A nanobody against a Bacteroidota response regulator domain

The target is a response regulatory domain-containing protein from unclassified Bacteroidota: MDSMINIVLIDQHTTYRESLKTVLEQIDGFHVVQDSSDGNWANAIADIPIHLMIIDGSMGKEECTRMIKHAITKWKSIKTLILAMYREELEYDYGKAEVMLKSSVKREFEEKIKKMMTAQKDCLSH

The starting binder is a nanobody of 117 residues: QVQLVESGGGLVQAGGSLRLSCAASGITSDILLMAWYRQDPGKQRALVARILSFGFTIYDDSVKGRFTISRDNAKNTVHLQMNSLKPEDTAVYYCNALFSGSRDEYWGQGTQVTVSS

Co-folded model of the target and the binder:
Amino acid sequence: MDSMINIVLIDQHTTYRESLKTVLEQIDGFHVVQDSSDGNWANAIADIPIHLMIIDGSMGKEECTRMIKHAITKWKSIKTLILAMYREELEYDYGKAEVMLKSSVKREFEEKIKKMMTAQKDCLSH
Amino acid sequence: QVQLVESGGGLVQAGGSLRLSCAASGITSDILLMAWYRQDPGKQRALVARILSFGFTIYDDSVKGRFTISRDNAKNTVHLQMNSLKPEDTAVYYCNALFSGSRDEYWGQGTQVTVSS
């Protein structure tokens, strides 16, 4: 039917996280299933499809990597976007996860998400 | 030290316009969000408008279509264009910001907006 994009949002700063959730849910077809301040979100989610995980990069490279690996075991086609605080983090190797600055502009964010979700749709076709 | 300095408040007739500005200084990191809050006597501060690092905006319903928040990243400045002002818009307006690398939000000292009928 209409493809709903189910999102998990992980960011330790409550005001920013709640603001981003509000904005994401104004986009047609987007639903933030869970927002959390840390990596303990997976234990609370029922077995529903999650398509996009957005993670605050300030949690650290090792923790972000751990969350990405864990998410893939439950949702094989999940896409991950890391929101980096600092430009040097853009060079971190998170494998297939995408990285962008939290300070990026709206157009860059929208284009990144659109590109990521198009790739996911192609994957699911097979 | 991070400082937020508001300007542009004052007295205006109903139906008029004001433009509030808030300049951030002492910044060593990127701005994640900036916002305007208002405070009525005896009440807690209430969100008026917020702009996120990505440029998305959030408005209180009472100001949608009349107020516009905008950000000048080159100057670390946020503006609130207040049009079609009503007496009920009278309040102290506070600038608020969150920067990358900080867990705390920062606040200005406020600027008075008074709308006379």

The site combines a helical face of the target, running from Thr15 to Val23, with loops around His13, Met85 and Lys102 and a second helix bearing Lys106 and Phe109. All three of the binder's CDRs touch it. Numbering is sequential along each chain, without an antibody scheme, and every mutation is in the binder. No experiment stands behind the structures or outcomes here; all are predictions. Each round alters the working design, the best found so far.

Round one introduces Arg50His/Ser53Gln/Phe54Asp in CDR2. Judged against the starting design, the variant's predicted hold is far looser, and the set is dropped. Originally, Arg50 hydrogen-bonds to target Ser19, Ser53 bonds to target Tyr16 and the Lys102 backbone, and Phe54 lies against target Leu83, Met100 and Phe109. The variant has no reliable pose. Putting a carboxylate among nonpolar groups is probably costly, though any of the three mutations could contribute.

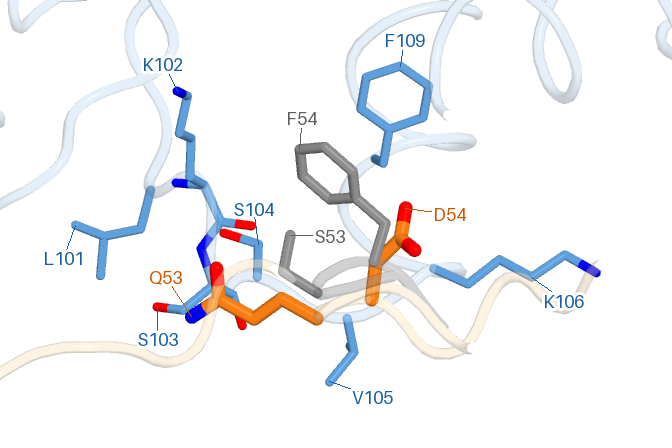
Phe54Asp and Ser53Gln, laid onto the earlier pose near target Lys102, Ser104 and Phe109, with old side chains gray, new ones orange and target residues blue. Throughout, dashed lines are the polar contacts of just the one model drawn; the text goes by what most predictions agree on, which may be fewer bonds.

In round two, the binder bearing Ile58Thr is predicted to stick far worse than the working design. Ile58, in CDR2, rests on Ser19, Thr22 and Val23 of the target helix, and with threonine no dependable placement emerges. Both side chains are beta-branched, but threonine is shorter and carries a hydroxyl, so this patch appears to need nonpolar bulk. Isoleucine stays.

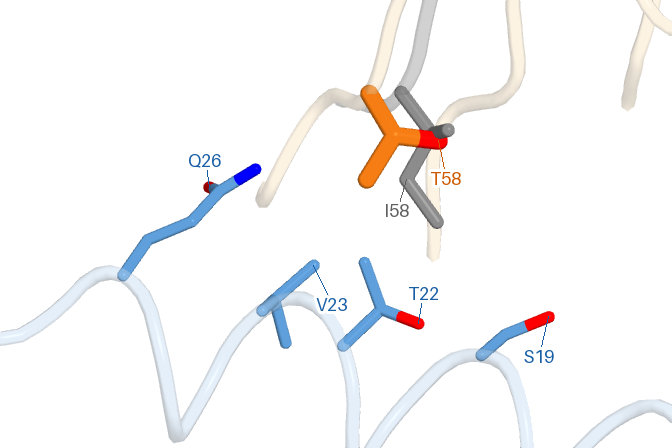
Ile58Thr beside target Ser19, Thr22, Val23 and Gln26.

When round three models Leu32Glu/Phe54Leu/Ser100Lys, the complex is stabilized, and this becomes the working design. In CDR1, Glu32 keeps leucine's contacts with target Tyr16 and Lys102 and adds a salt bridge to that lysine, although it sits near the like-charged target Asp56. Leu54 trades target Leu83 and Met100 for Leu20, retaining Phe109 and a backbone bond to Lys106. In CDR3, Lys100 extends serine's contact with target Met85 to Tyr86 and bonds to the Met85 backbone. Any of these could account for the gain.

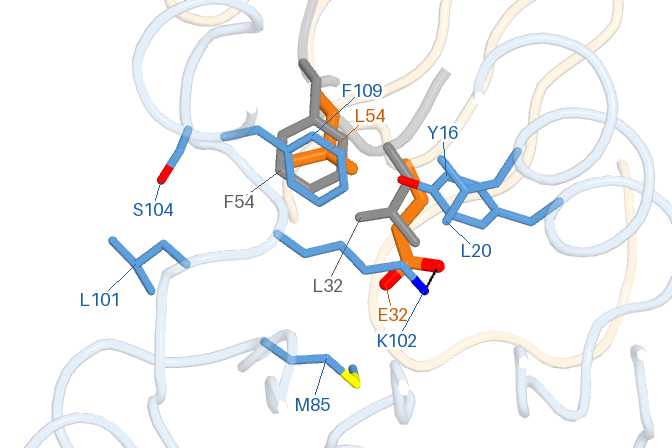
Phe54Leu and Leu32Glu among target Tyr16, Leu20, Lys102 and Phe109.

Round four tries Leu54Phe/Ser102Asp/Arg103Glu. Its predicted hold is looser than the working design's, and it is set aside. Phe54 regains target Leu83 and Met100 but gives up Leu20. In CDR3, position 102 keeps its backbone bond to target His13, which position 103 only grazes before and after. The tip of the loop becomes more acidic, but the contacts offer no clear explanation for the loss.

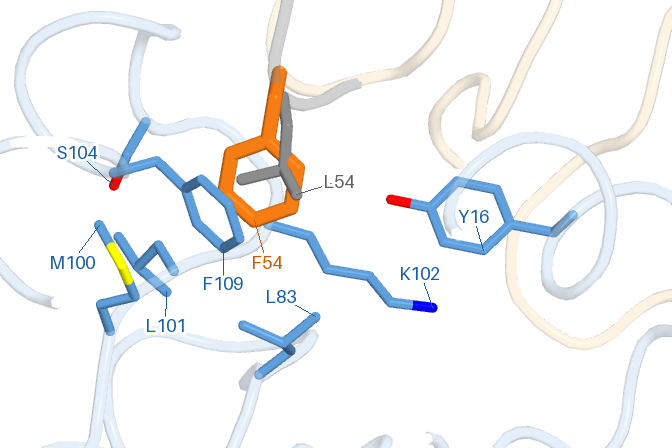
Leu54Phe near target Leu83, Met100, Lys102 and Phe109.

In round five, the binder with Leu54Tyr/Lys100Ser/Gly101Phe is expected to stick far worse and is discarded. It cannot be placed with confidence. Tyrosine would bring a hydroxyl into Leu54's largely nonpolar niche, serine lacks Lys100's reach toward target Tyr86, and phenylalanine replaces a flexible glycine that only brushed target Met85 and Tyr86. These possible costs cannot be separated.

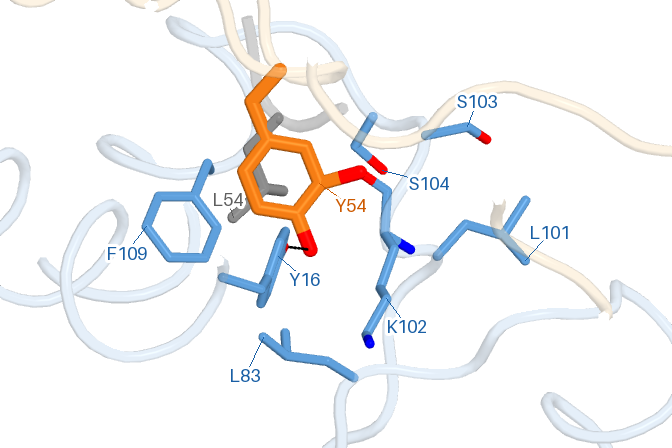
Leu54Tyr near target Tyr16, Leu83, Lys102 and Phe109.

Round six models Glu32Met/Leu33Lys/Ser102Asn, and the complex is greatly destabilized, leaving the working design unchanged. The pose is uncertain, and with it the binder's backbone bond from position 102 to target His13. Methionine cannot form Glu32's salt bridge, while lysine puts a charge where Leu33 covered target Thr15 and Tyr16, perhaps the harder change to accommodate.

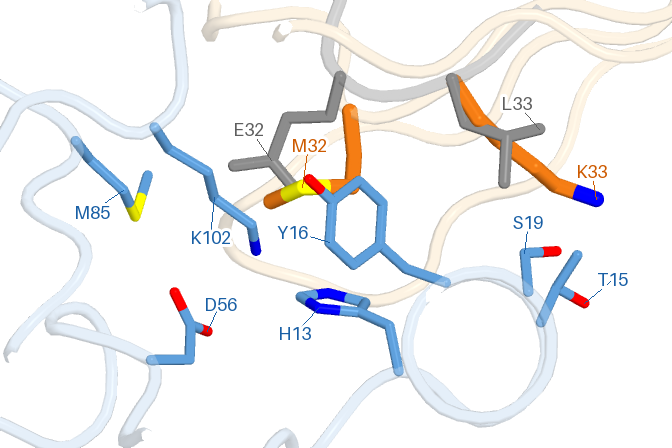
Glu32Met and Leu33Lys, laid onto the earlier pose near target Thr15, Tyr16 and Lys102.

Round seven makes Glu32Arg/Ser53Arg/Ser102Asp. Judged against the working design, the computed hold is looser, so none is kept. Arg32 touches target His13 and Met85 but puts a positive charge beside target Lys102, where there had been a salt bridge. Arg53 lies against target Met85 and Lys102 without serine's hydrogen bonds. Binder Asp102 and Asp30 gain bonds to target Thr14 and Tyr86 respectively, while binder Lys100 and Glu105 lose theirs to Met85 and Thr15. Repulsion and lost bonds plausibly outweigh the additions.

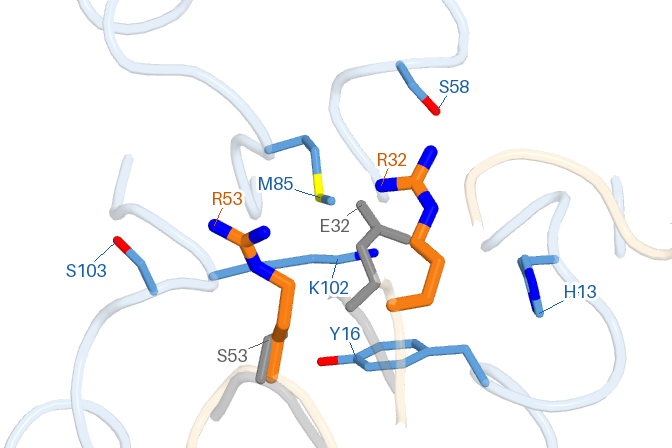
Glu32Arg and Ser53Arg near target His13, Tyr16, Met85 and Lys102.

In round eight, the binder bearing Leu54Glu/Phe56Trp/Glu105Thr is predicted to stick far worse and is not retained. No trustworthy pose is found. As in round one, an acid takes the nonpolar site at 54. Tryptophan may also crowd the space Phe56 fills against target Val23, Lys106 and Phe109, and threonine may be too short to reproduce Glu105's bond to target Thr15.

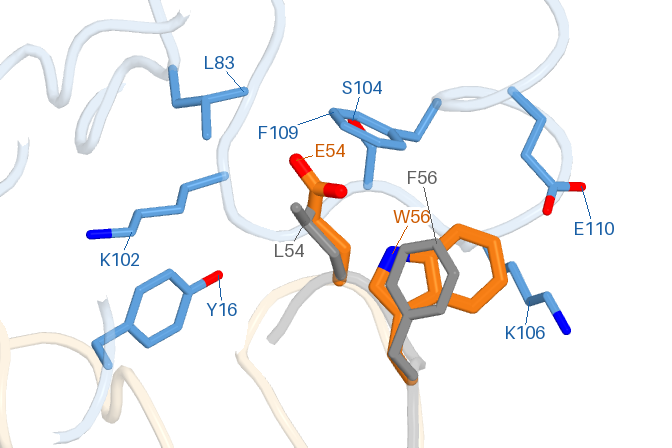
Leu54Glu and Phe56Trp, laid onto the earlier pose near target Lys102, Lys106 and Phe109.

When Arg50Gln is modeled in round nine, the complex is destabilized, so arginine remains. Glutamine still hydrogen-bonds to target Ser19, and the contacts therefore do not explain the difference. Arginine's length or charge may matter beyond that bond.

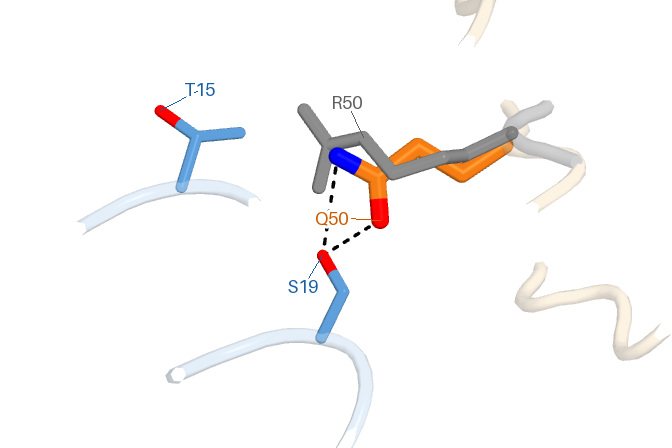
Arg50Gln beside target Thr15 and Ser19.

Round ten combines Arg50Asn/Ser53Val/Ser102His. The predicted hold is far looser than the working design's, and the set is dropped. Asn50 and His102 preserve the binder's bonds to target Ser19 and His13. Val53 touches target Tyr16, Lys102 and Ser103 but has no hydroxyl to make serine's bonds. Elsewhere, binder Phe56 reaches target Glu110, while binder Glu32 and Glu105 lose packing against Tyr16 and Thr15. Removing the hydroxyl is a likely cost, as is losing Arg50.

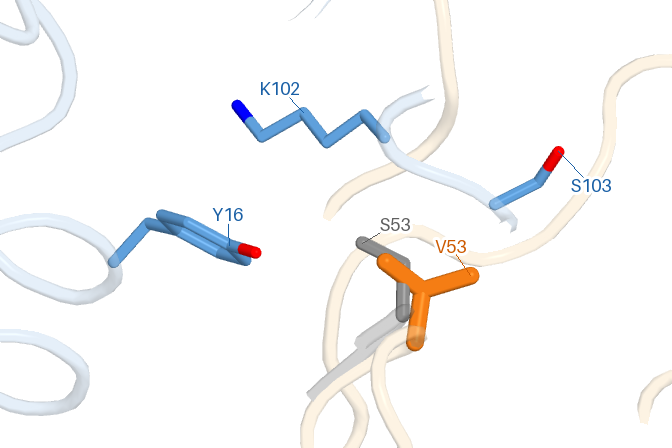
Ser53Val beside target Tyr16, Lys102 and Ser103.

In round eleven, the binder with Ser53Trp alone is expected to stick far worse, and serine stays. The bonds to target Tyr16 and the Lys102 backbone disappear, and the indole only skims target Ser103 and Ser104. Binder Phe56 again reaches target Glu110, suggesting a shifted loop. Together with the glutamine, arginine and valine variants, this points to a tight site suited to a small hydrogen-bonding side chain.

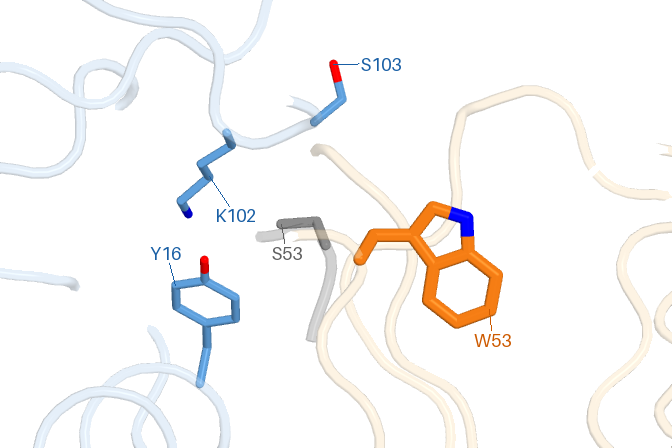
Ser53Trp near target Tyr16, Lys102 and Ser103.

Round twelve models Lys100Leu, and the complex is stabilized, making this the working design. Leucine gives up lysine's contacts with target Met85 and Tyr86 and rests against target Lys102. Binder Arg103 gains a salt bridge to target Asp11 and packing against His13. These come despite binder Glu32 approaching Asp11, and binder Leu33 and Glu105 leaving target Thr15. Removing a positive charge near the target's lysine may help, as may the resettling of CDR3.

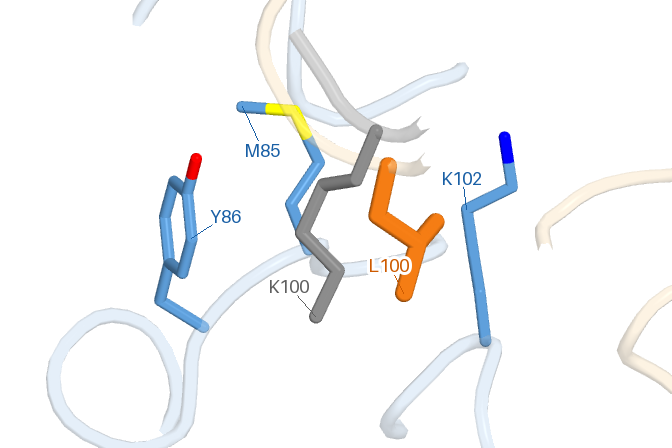
Lys100Leu near target Met85, Tyr86 and Lys102.

Round thirteen tries Leu33Ser/Leu52Asn/Phe56Leu. Judged against the working design, its predicted hold is far looser, and it is discarded. Leu33 and Leu52 had both leaned on target Tyr16, and Phe56 on target Val23, Lys106 and Phe109. The variant lacks a credible pose, probably because two nonpolar contacts turn polar while another shrinks.

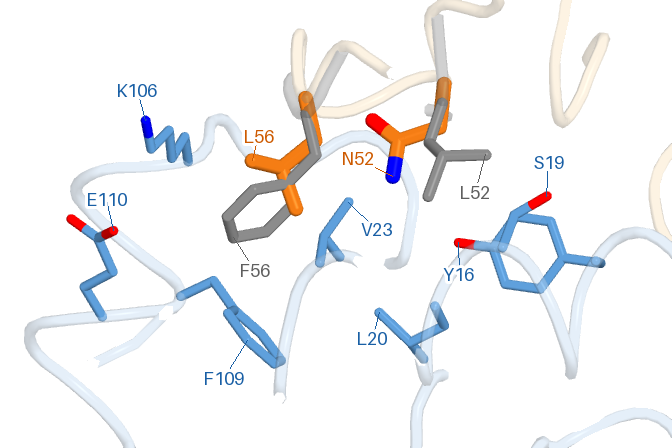
Phe56Leu and Leu52Asn, laid onto the earlier pose near target Tyr16, Ser19, Val23 and Phe109.

In round fourteen, the binder bearing Leu52Asn/Phe56Glu/Leu100Arg is predicted to stick far worse, so the working design stands. Its placement is unresolved. Glu56 might pair with target Lys106 but would cover Val23 and Phe109 poorly, Asn52 removes a leucine from the target helix, and Arg100 would bring positive charge toward target Lys102. No single cause is isolated.

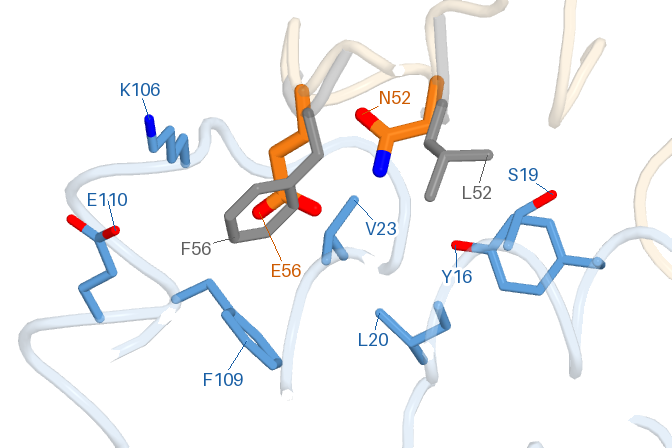
Phe56Glu and Leu52Asn, laid onto the earlier pose near target Tyr16, Val23, Lys106 and Phe109.

When round fifteen models Glu32Ile/Ser102Arg/Arg103Glu, the complex is stabilized, and all three are carried forward. Ile32 gives up the salt bridge to target Lys102 but avoids repulsion from Asp11 and Asp56, nestling against Tyr16, Met85, Lys102 and Ser103. Arg102 only brushes target Met85, where serine had no lasting contact. Glu103 surrenders arginine's salt bridges to the two target aspartates, escapes its clash of charge with Lys102, and bonds to target Tyr86 and, through its backbone, His13. Binder Asp30 gains a salt bridge to target Arg87, while binder Leu52 and Ser53 lose their contacts with Tyr16. Relief of like charges may contribute, but Arg103Glu also appeared in round four's losing set, so the credit belongs to the combination.

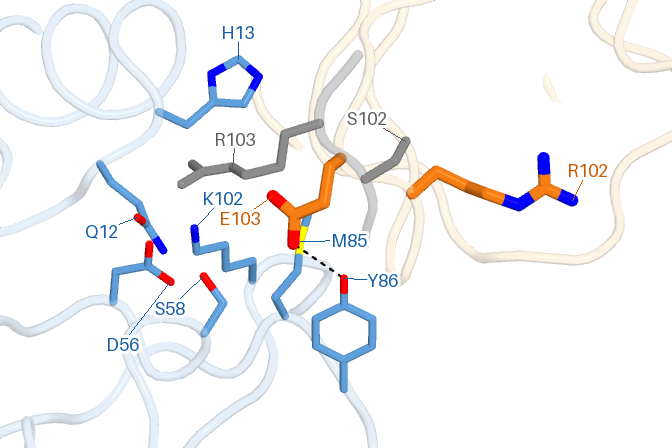
Arg103Glu and Ser102Arg near target His13, Asp56, Met85, Tyr86 and Lys102.

This design is the best overall, with a confident pose and far better predicted binding than the start, from which it differs by Leu32Ile/Phe54Leu/Ser100Leu/Ser102Arg/Arg103Glu.

Its sequence is: QVQLVESGGGLVQAGGSLRLSCAASGITSDIILMAWYRQDPGKQRALVARILSLGFTIYDDSVKGRFTISRDNAKNTVHLQMNSLKPEDTAVYYCNALFLGREDEYWGQGTQVTVSS

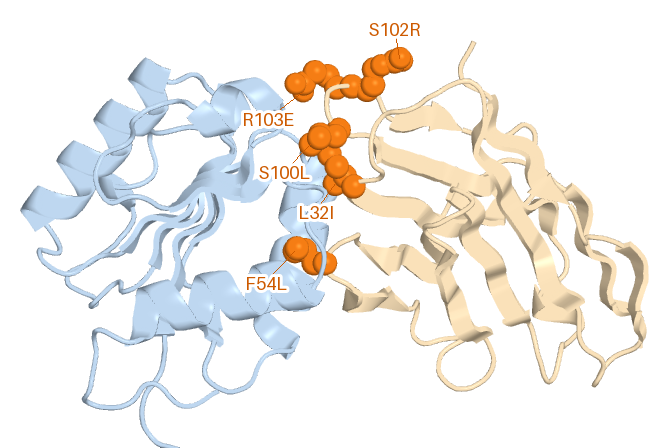
The final complex, with the target pale blue, the binder pale orange and the side chains that differ from the start as orange spheres.

The predictions favor a binder whose CDR2 covers the target's helices with nonpolar side chains: Ile58 against Thr22 and Val23, and, on evidence from combined mutations, Leu52, Leu54 and Phe56 over the surface from Ser19 to Phe109. They favor a small serine at binder position 53, bonded to the target backbone from Lys102 to Ser104, and arginine at 50 facing target Ser19. Leucine is preferred to lysine at binder position 100, and the best design has nonpolar residues at 32 and 33 against target Tyr16, with binder Asp30, Glu103 and Glu105 making polar contacts to target Arg87, Tyr86 and Thr15. The predictions disfavor bulk at 53 and threonine at 58 and, less certainly, polar or charged replacements at 33, 52, 54 and 56. Near target Lys102, Asp11 and Asp56, a charge that attracts one neighbor can repel another, and the favored design settles for nonpolar packing at 32 and 100.